User: A lysine flanked by aspartates marks this site on a phage protein from Oceanospirillaceae. How does my 84-residue minibinder meet it?

Target: MAKANKKAVVLSVGEDELRFEVGINEFNGLQNEMLPNNKVAPSENFLVKCVHPDDKDKMIDYCDQGFAIELAQAVAEQFKPELVISVKKLNGS

Starting design: SNMTPEERRKMEERLDKVKSKLLKRYAKAPPEKRADVVDLIRNVIVTEFGDLSPEEKEERLGIRSAGSGLPEDEARAILRKAMQ

A model of the two together, with the target as the first chain:
């Protein structure tokens, strides 16, 4: 394990595989910067922070084609905690 | 480092391509979007060079990014701004 506080994510995009390592700081940064009218720049910033150095050039090519939001969403979705969270109904039992 | 000279050369070539692509994007961007491109360049620099001093980062960025469409002095100024 190369990095203790990061989660590895690999996407298949067309004929390519893009490797990412995602930490809570990058995930929170995306969530805090994303707005209904400003999604592309935060998405690409998130992606360049997380992408494996050898895959960065290819990833930027996909962002130039307009896929930044979709890629960022796919990576962020895979970061989700494994812990199942549900609302417990309180009834006095 | 475990990186061979060939691996380092390939990494530097890929970094040069990324820098050239982002400088080209800056050159074509409308003025109101250029700050976003500088922020993107900054994030690339930070992820590639980490905790290096500004002087060390500038030394590593001494490789020209051909094909950007910007005069060399302007391209260098943008890269320096992104390093700060």
């Amino acid at each position: 394990m190369a990095k203790a506080n990061k989660k590895a994510v690999v996407l298949s995009v067309g004929e390519d595989e893009l490797r990412f390592e995602v930490g809570i700081n990058e995930f929170n940064g995306l969530q805090n910067e994303m707005l209904p009218n400003n999604k592309v720049a935060p998405s690409e910033n998130f992606l360049v922070k997380c992408v494996h150095p050898d895959d960065k050039d290819k990833m930027i090519d996909y962002c130039d084609q307009g896929f930044a939001i979709e890629l960022a969403q796919a990576v962020a979705e895979q970061f989700k905690p494994e812990l199942v969270i549900s609302v417990k109904k309180l009834n006095g039992s | 480092s475990n990186m061979t000279p060939e691996e380092r050369r390939k990494m530097e070539e890929r970094l040069d391509k990324v820098k050239s692509k982002l400088l080209k994007r800056y050159a074509k961007a409308p003025p109101e979007k250029r700050a976003d491109v500088v922020d993107l360049i900054r994030n690339v620099i930070v992820t590639e060079f980490g905790d290096l001093s500004p002087e060390e980062k500038e030394e590593r960025l001494g490789i020209r990014s051909a094909g950007s469409g910007l005069p060399e002095d302007e391209a260098r100024a943008i890269l320096r701004k992104a390093m700060q």

Reply: That lysine, Lys56, touches both of the binder's first two helices. Helix 1 also offers positive side chains to the target's acidic residues, while helix 2 lies against target Ala41 through Lys49. Every structure and binding verdict here comes from computation, with no experiment behind it.

User: What happens with the mutations D39N and L40M?

Reply: Binder Asp39 grazes target Asn45, and Leu40 rests on target Glu44 and Val48. The pair is predicted to impair binding. Asn39 gains a hydrogen bond to Asn45 and Met40 also reaches target Ile60, so the contacts don't explain the setback.

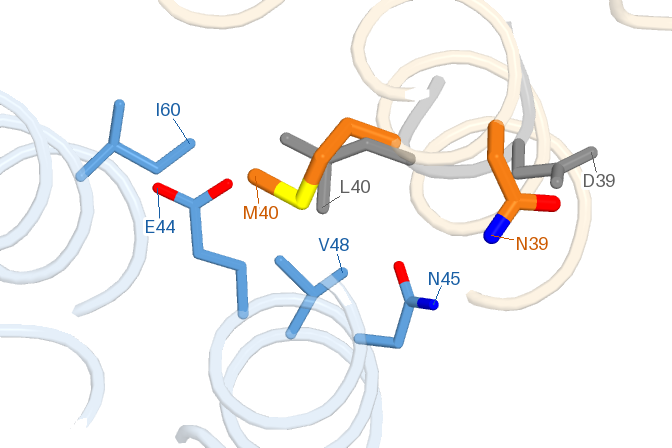
D39N and L40M, with old side chains gray, new ones orange, and target Glu44, Asn45, Val48 and Ile60 blue. In every panel, a dashed line is a polar contact in that particular model; some don't hold up in repeat predictions, and the text doesn't count them.

User: And V18H with D36L, again from the start?

Reply: Binder Val18 nestles among target Lys56, Asp57 and Ile60, while Asp36 touches target Ala41. This variant is far less likely to bind, by the model, and has no reliable placement. A bulky, polar histidine may fit poorly there, though either mutation could be responsible.

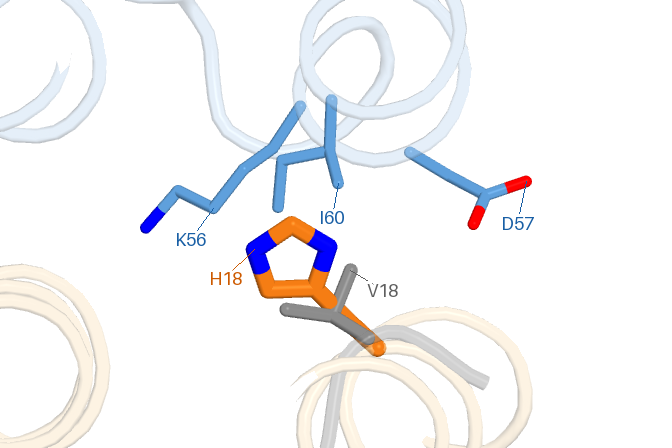
V18H overlaid on the earlier pose, with target Lys56, Asp57 and Ile60.

User: What about R14Y and D36P?

Reply: Binder Arg14 forms a salt bridge with target Asp54, and Asp36 meets target Ala41. The modelled interface deteriorates sharply, leaving the pose uncertain. Tyrosine lacks the charge for that bridge, and proline may distort helix 2.

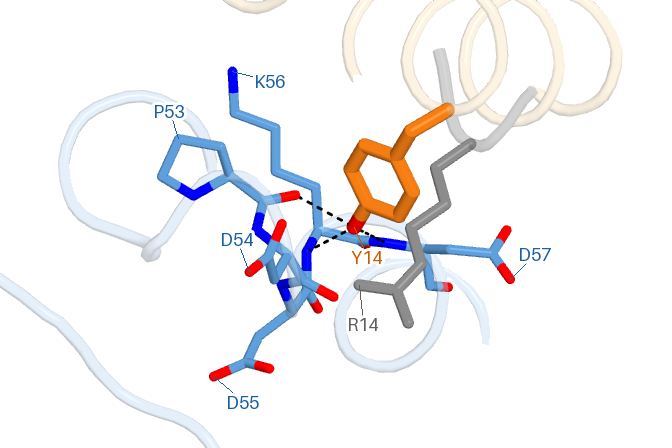
R14Y with target Pro53 through Asp57.

User: How do V18I and L61T fare?

Reply: Binder Val18 contacts target Lys56, Asp57 and Ile60, whereas Leu61, in helix 3, has no lasting contact. This step is predicted to improve binding and becomes the working design. Ile18 keeps the same partners, although binder Leu22 loses touch with Ile60. Isoleucine's extra carbon may fill the space better, but its effect can't be separated from that of L61T.

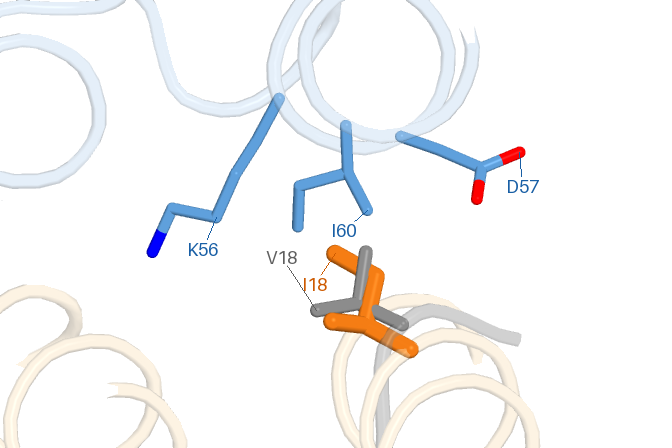
V18I with target Lys56, Asp57 and Ile60.

User: Suppose that design takes R14F and T47S?

Reply: Binder Arg14 now engages target Pro53 as well as Asp54. Thr47, in helix 2, leans on target Val48 and Lys49 and hydrogen-bonds to Lys56. The mutations are predicted to be very damaging, and no dependable pose emerges. Losing arginine's charge, threonine's methyl group or both may be the cause.

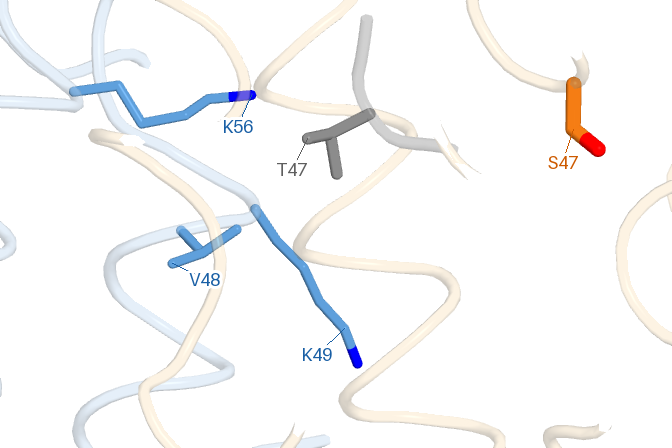
T47S overlaid on the earlier pose, with target Val48, Lys49 and Lys56.

User: What do R25K and E48Q do?

Reply: Binder Arg25 makes salt bridges to target Glu44 and Asp64, and Glu48 makes one to target Lys56. The variant is predicted to bind far more weakly, with its position unresolved. Lysine may not span both acids as arginine's broad tip does, and glutamine offers Lys56 no negative charge.

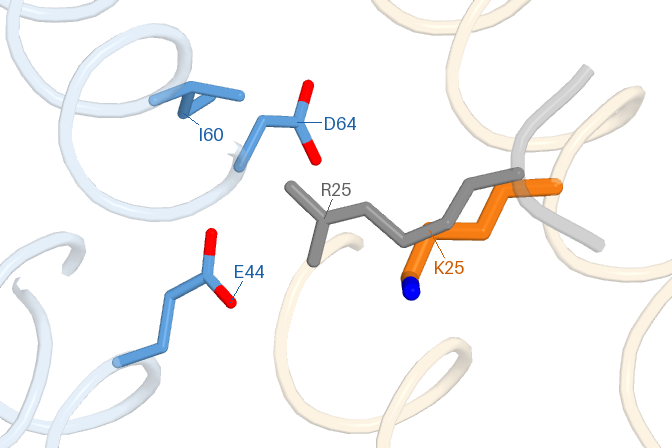
R25K overlaid on the earlier pose, with target Glu44, Ile60 and Asp64.

User: And R25H with D51Q?

Reply: Binder Arg25 holds those same acids, while Asp51, in a loop, pairs with target Lys6. By the model, binding becomes much less likely, and the new contacts can't be trusted. Histidine is short and mostly neutral, and glutamine is uncharged, so both positions probably lose their salt bridges.

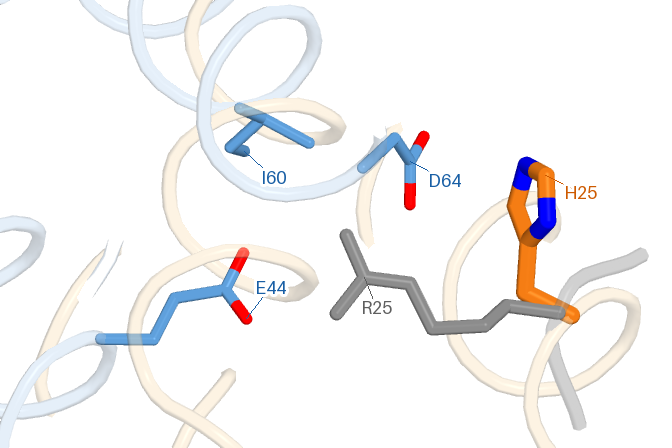
R25H overlaid on the earlier pose, with target Glu44, Ile60 and Asp64.

User: How about N43T and E48R?

Reply: Binder Asn43 hydrogen-bonds to target Asn45, and Glu48 pairs with target Lys56. This step is predicted to impair binding severely, yielding no convincing arrangement. Arginine probably repels the lysine, and threonine may fall short of Asn45.

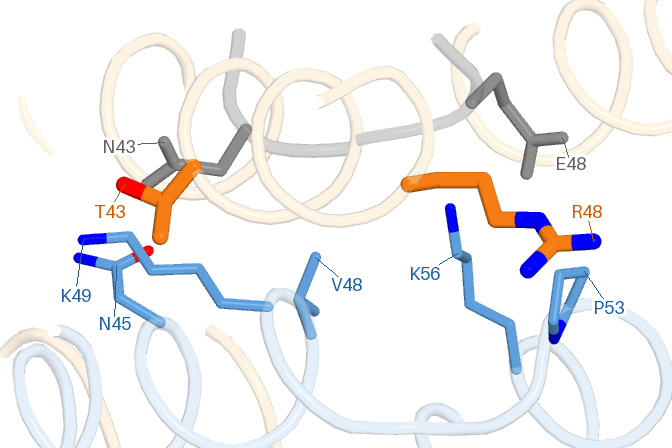
N43T and E48R overlaid on the earlier pose, with target Asn45, Val48, Lys49, Pro53 and Lys56.

User: What comes of F49V and G67K?

Reply: Neither binder Phe49, in helix 2, nor Gly67, in a loop, touches the target consistently. The variant is predicted to bind more tightly, so both mutations join the working design. The new residues make no regular contact either. An effect on the binder's own fold is possible, but the contacts give no explanation.

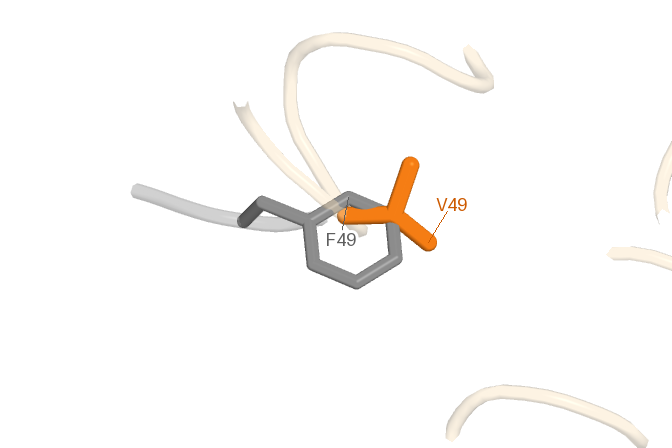
F49V, with no target residue close enough to draw.

User: And adding D51E and R60K?

Reply: In the working design, binder Asp51 no longer has a stable target partner, and Arg60, in helix 3, also lacks one. The modelled interface deteriorates. Neither replacement gains a partner and both keep their charge, so the cause is unclear.

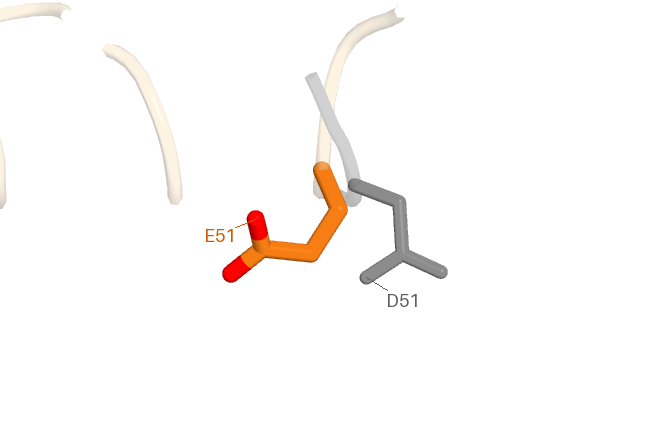
Close-up of D51E in the binder.

User: What about R42K with R64Y?

Reply: Binder Arg42, in helix 2, and Arg64, in a loop, make no sustained contact with the target. Together the mutations are predicted to be highly damaging. Their replacements are equally unengaged, leaving the loss unexplained.

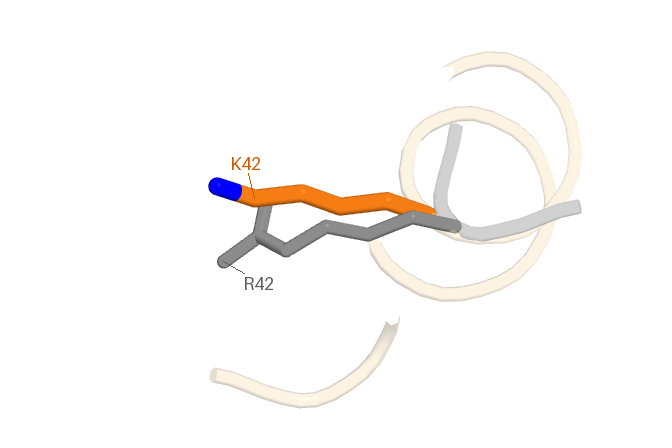
Close-up of R42K in the binder.

User: How does the design respond to K57M and R80E?

Reply: Binder Lys57, in helix 3, and Arg80, in helix 4, lack regular target partners. The variant is less likely to bind, by the model. Met57 and Glu80 form no contacts that would show why.

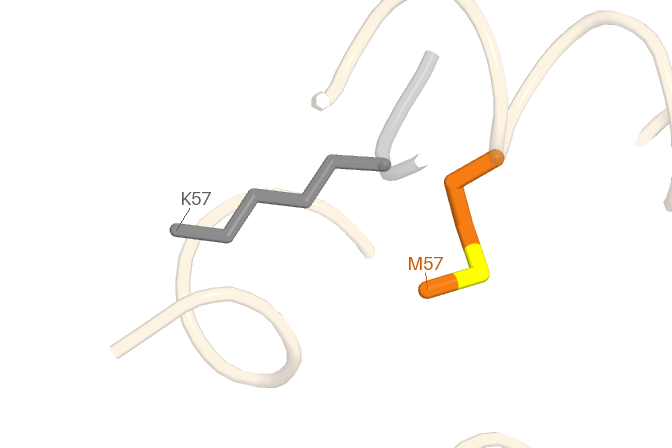
Close-up of K57M in the binder.

User: What if R80E comes with R8Y instead?

Reply: Like Arg80, binder Arg8 in helix 1 has no persistent hold on the target. This pair is predicted to be tolerated, with about no change, and the working design stays as it is. Neither new residue engages the target, though binder Glu48 now also presses against target Lys56. The comparison hints that K57M drove the previous loss, unless R8Y offsets a cost of R80E.

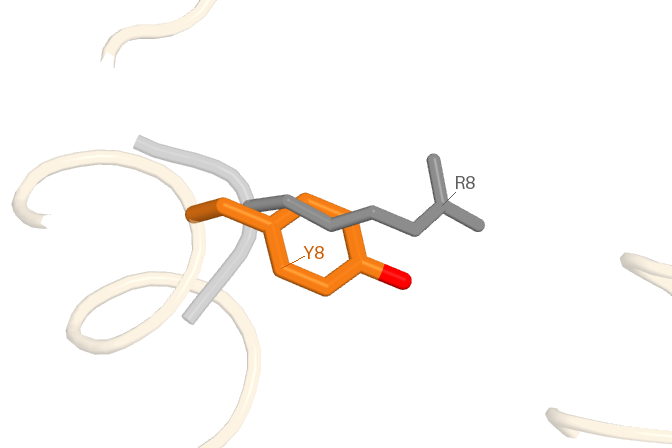
Close-up of R8Y in the binder.

User: And K19V with R42K?

Reply: Binder Lys19, in helix 1, and Arg42 have no consistent target contact. The variant is predicted to bind more weakly, and neither replacement finds a partner. Valine may destabilize the helix. Both steps containing R42K also lose ground, which casts suspicion on it without isolating it.

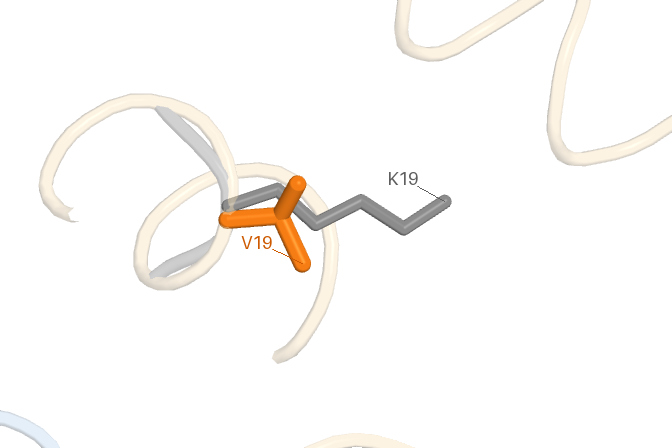
Close-up of K19V in the binder.

User: What happens with R14H and R25Q?

Reply: Binder Arg14 touches target Pro53 and pairs with Asp54, while Arg25 bridges target Glu44 and Asp64. The model makes binding far less likely and settles on no credible pose. Removing positive charge from both ends of this stretch of helix 1 probably undoes its match to the acidic surface.

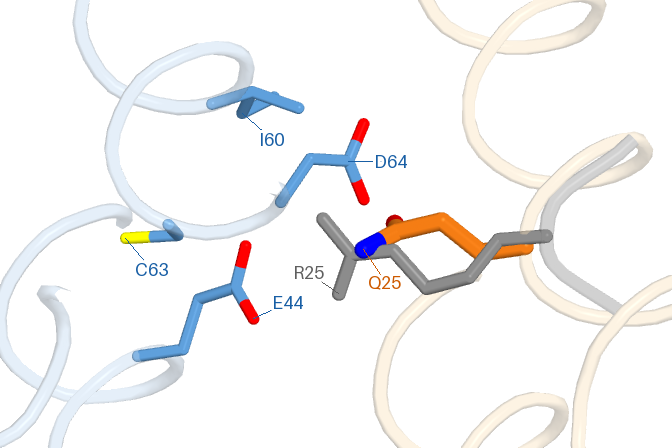
R25Q overlaid on the earlier pose, with target Glu44, Ile60, Cys63 and Asp64.

User: How about E12L and D36N?

Reply: Binder Glu12, in helix 1, has no fixed target partner, and Asp36 rests on target Ala41. The modelled interface deteriorates greatly. Leu12 remains unengaged and Asn36 still touches Ala41, so the contacts don't account for it.

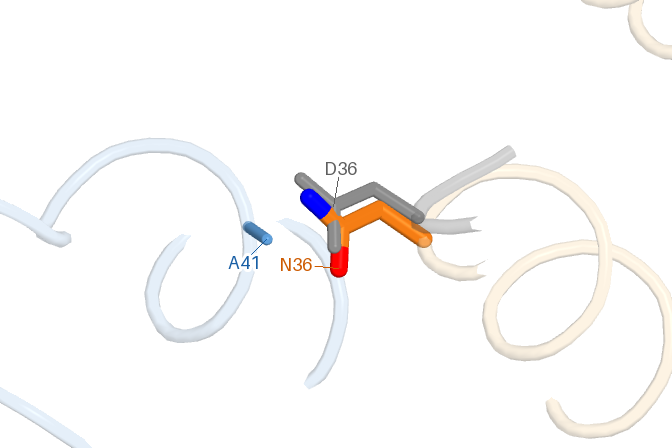
D36N with target Ala41.

User: Which design is best overall?

Reply: The working design carrying V18I, F49V, L61T and G67K. It is predicted to bind far more tightly than the start, with a confidently modelled interface.

Final design: SNMTPEERRKMEERLDKIKSKLLKRYAKAPPEKRADVVDLIRNVIVTEVGDLSPEEKEERTGIRSAKSGLPEDEARAILRKAMQ

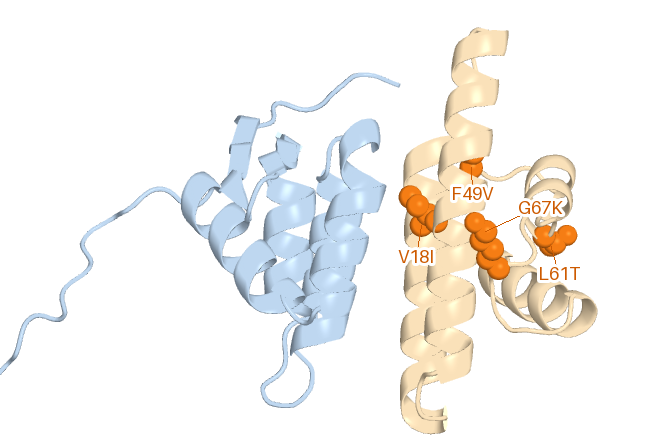
The final complex, with the target pale blue, the binder pale orange, and side chains that differ from the start as orange spheres.

User: So what does this target want from a binder?

Reply: The predictions favor a positively charged face on helix 1. Binder Arg14 meets target Asp54, Lys17 meets target Asp57, Lys21 meets target Asp57 and Asp61, and Arg25 spans target Glu44 and Asp64. Amid those charges, they favor a branched hydrophobic residue, Ile18, against target Lys56, Asp57 and Ile60.

On helix 2, the favored design covers target Val48 with nonpolar Leu40 and Val44, sets Asp36 against target Ala41, and hydrogen-bonds Asn43 to target Asn45. Target Lys56 receives a hydrogen bond from Thr47 and a salt bridge from Glu48.

Because the mutations come in pairs, individual preferences remain inferences, and even positions without target contacts can matter. Still, the predictions argue against histidine at binder position 18 and against replacing binder Arg14, Arg25, Asp36 or Glu48. Every step that replaces one of those four, even with a similar side chain, is predicted to bind far more weakly.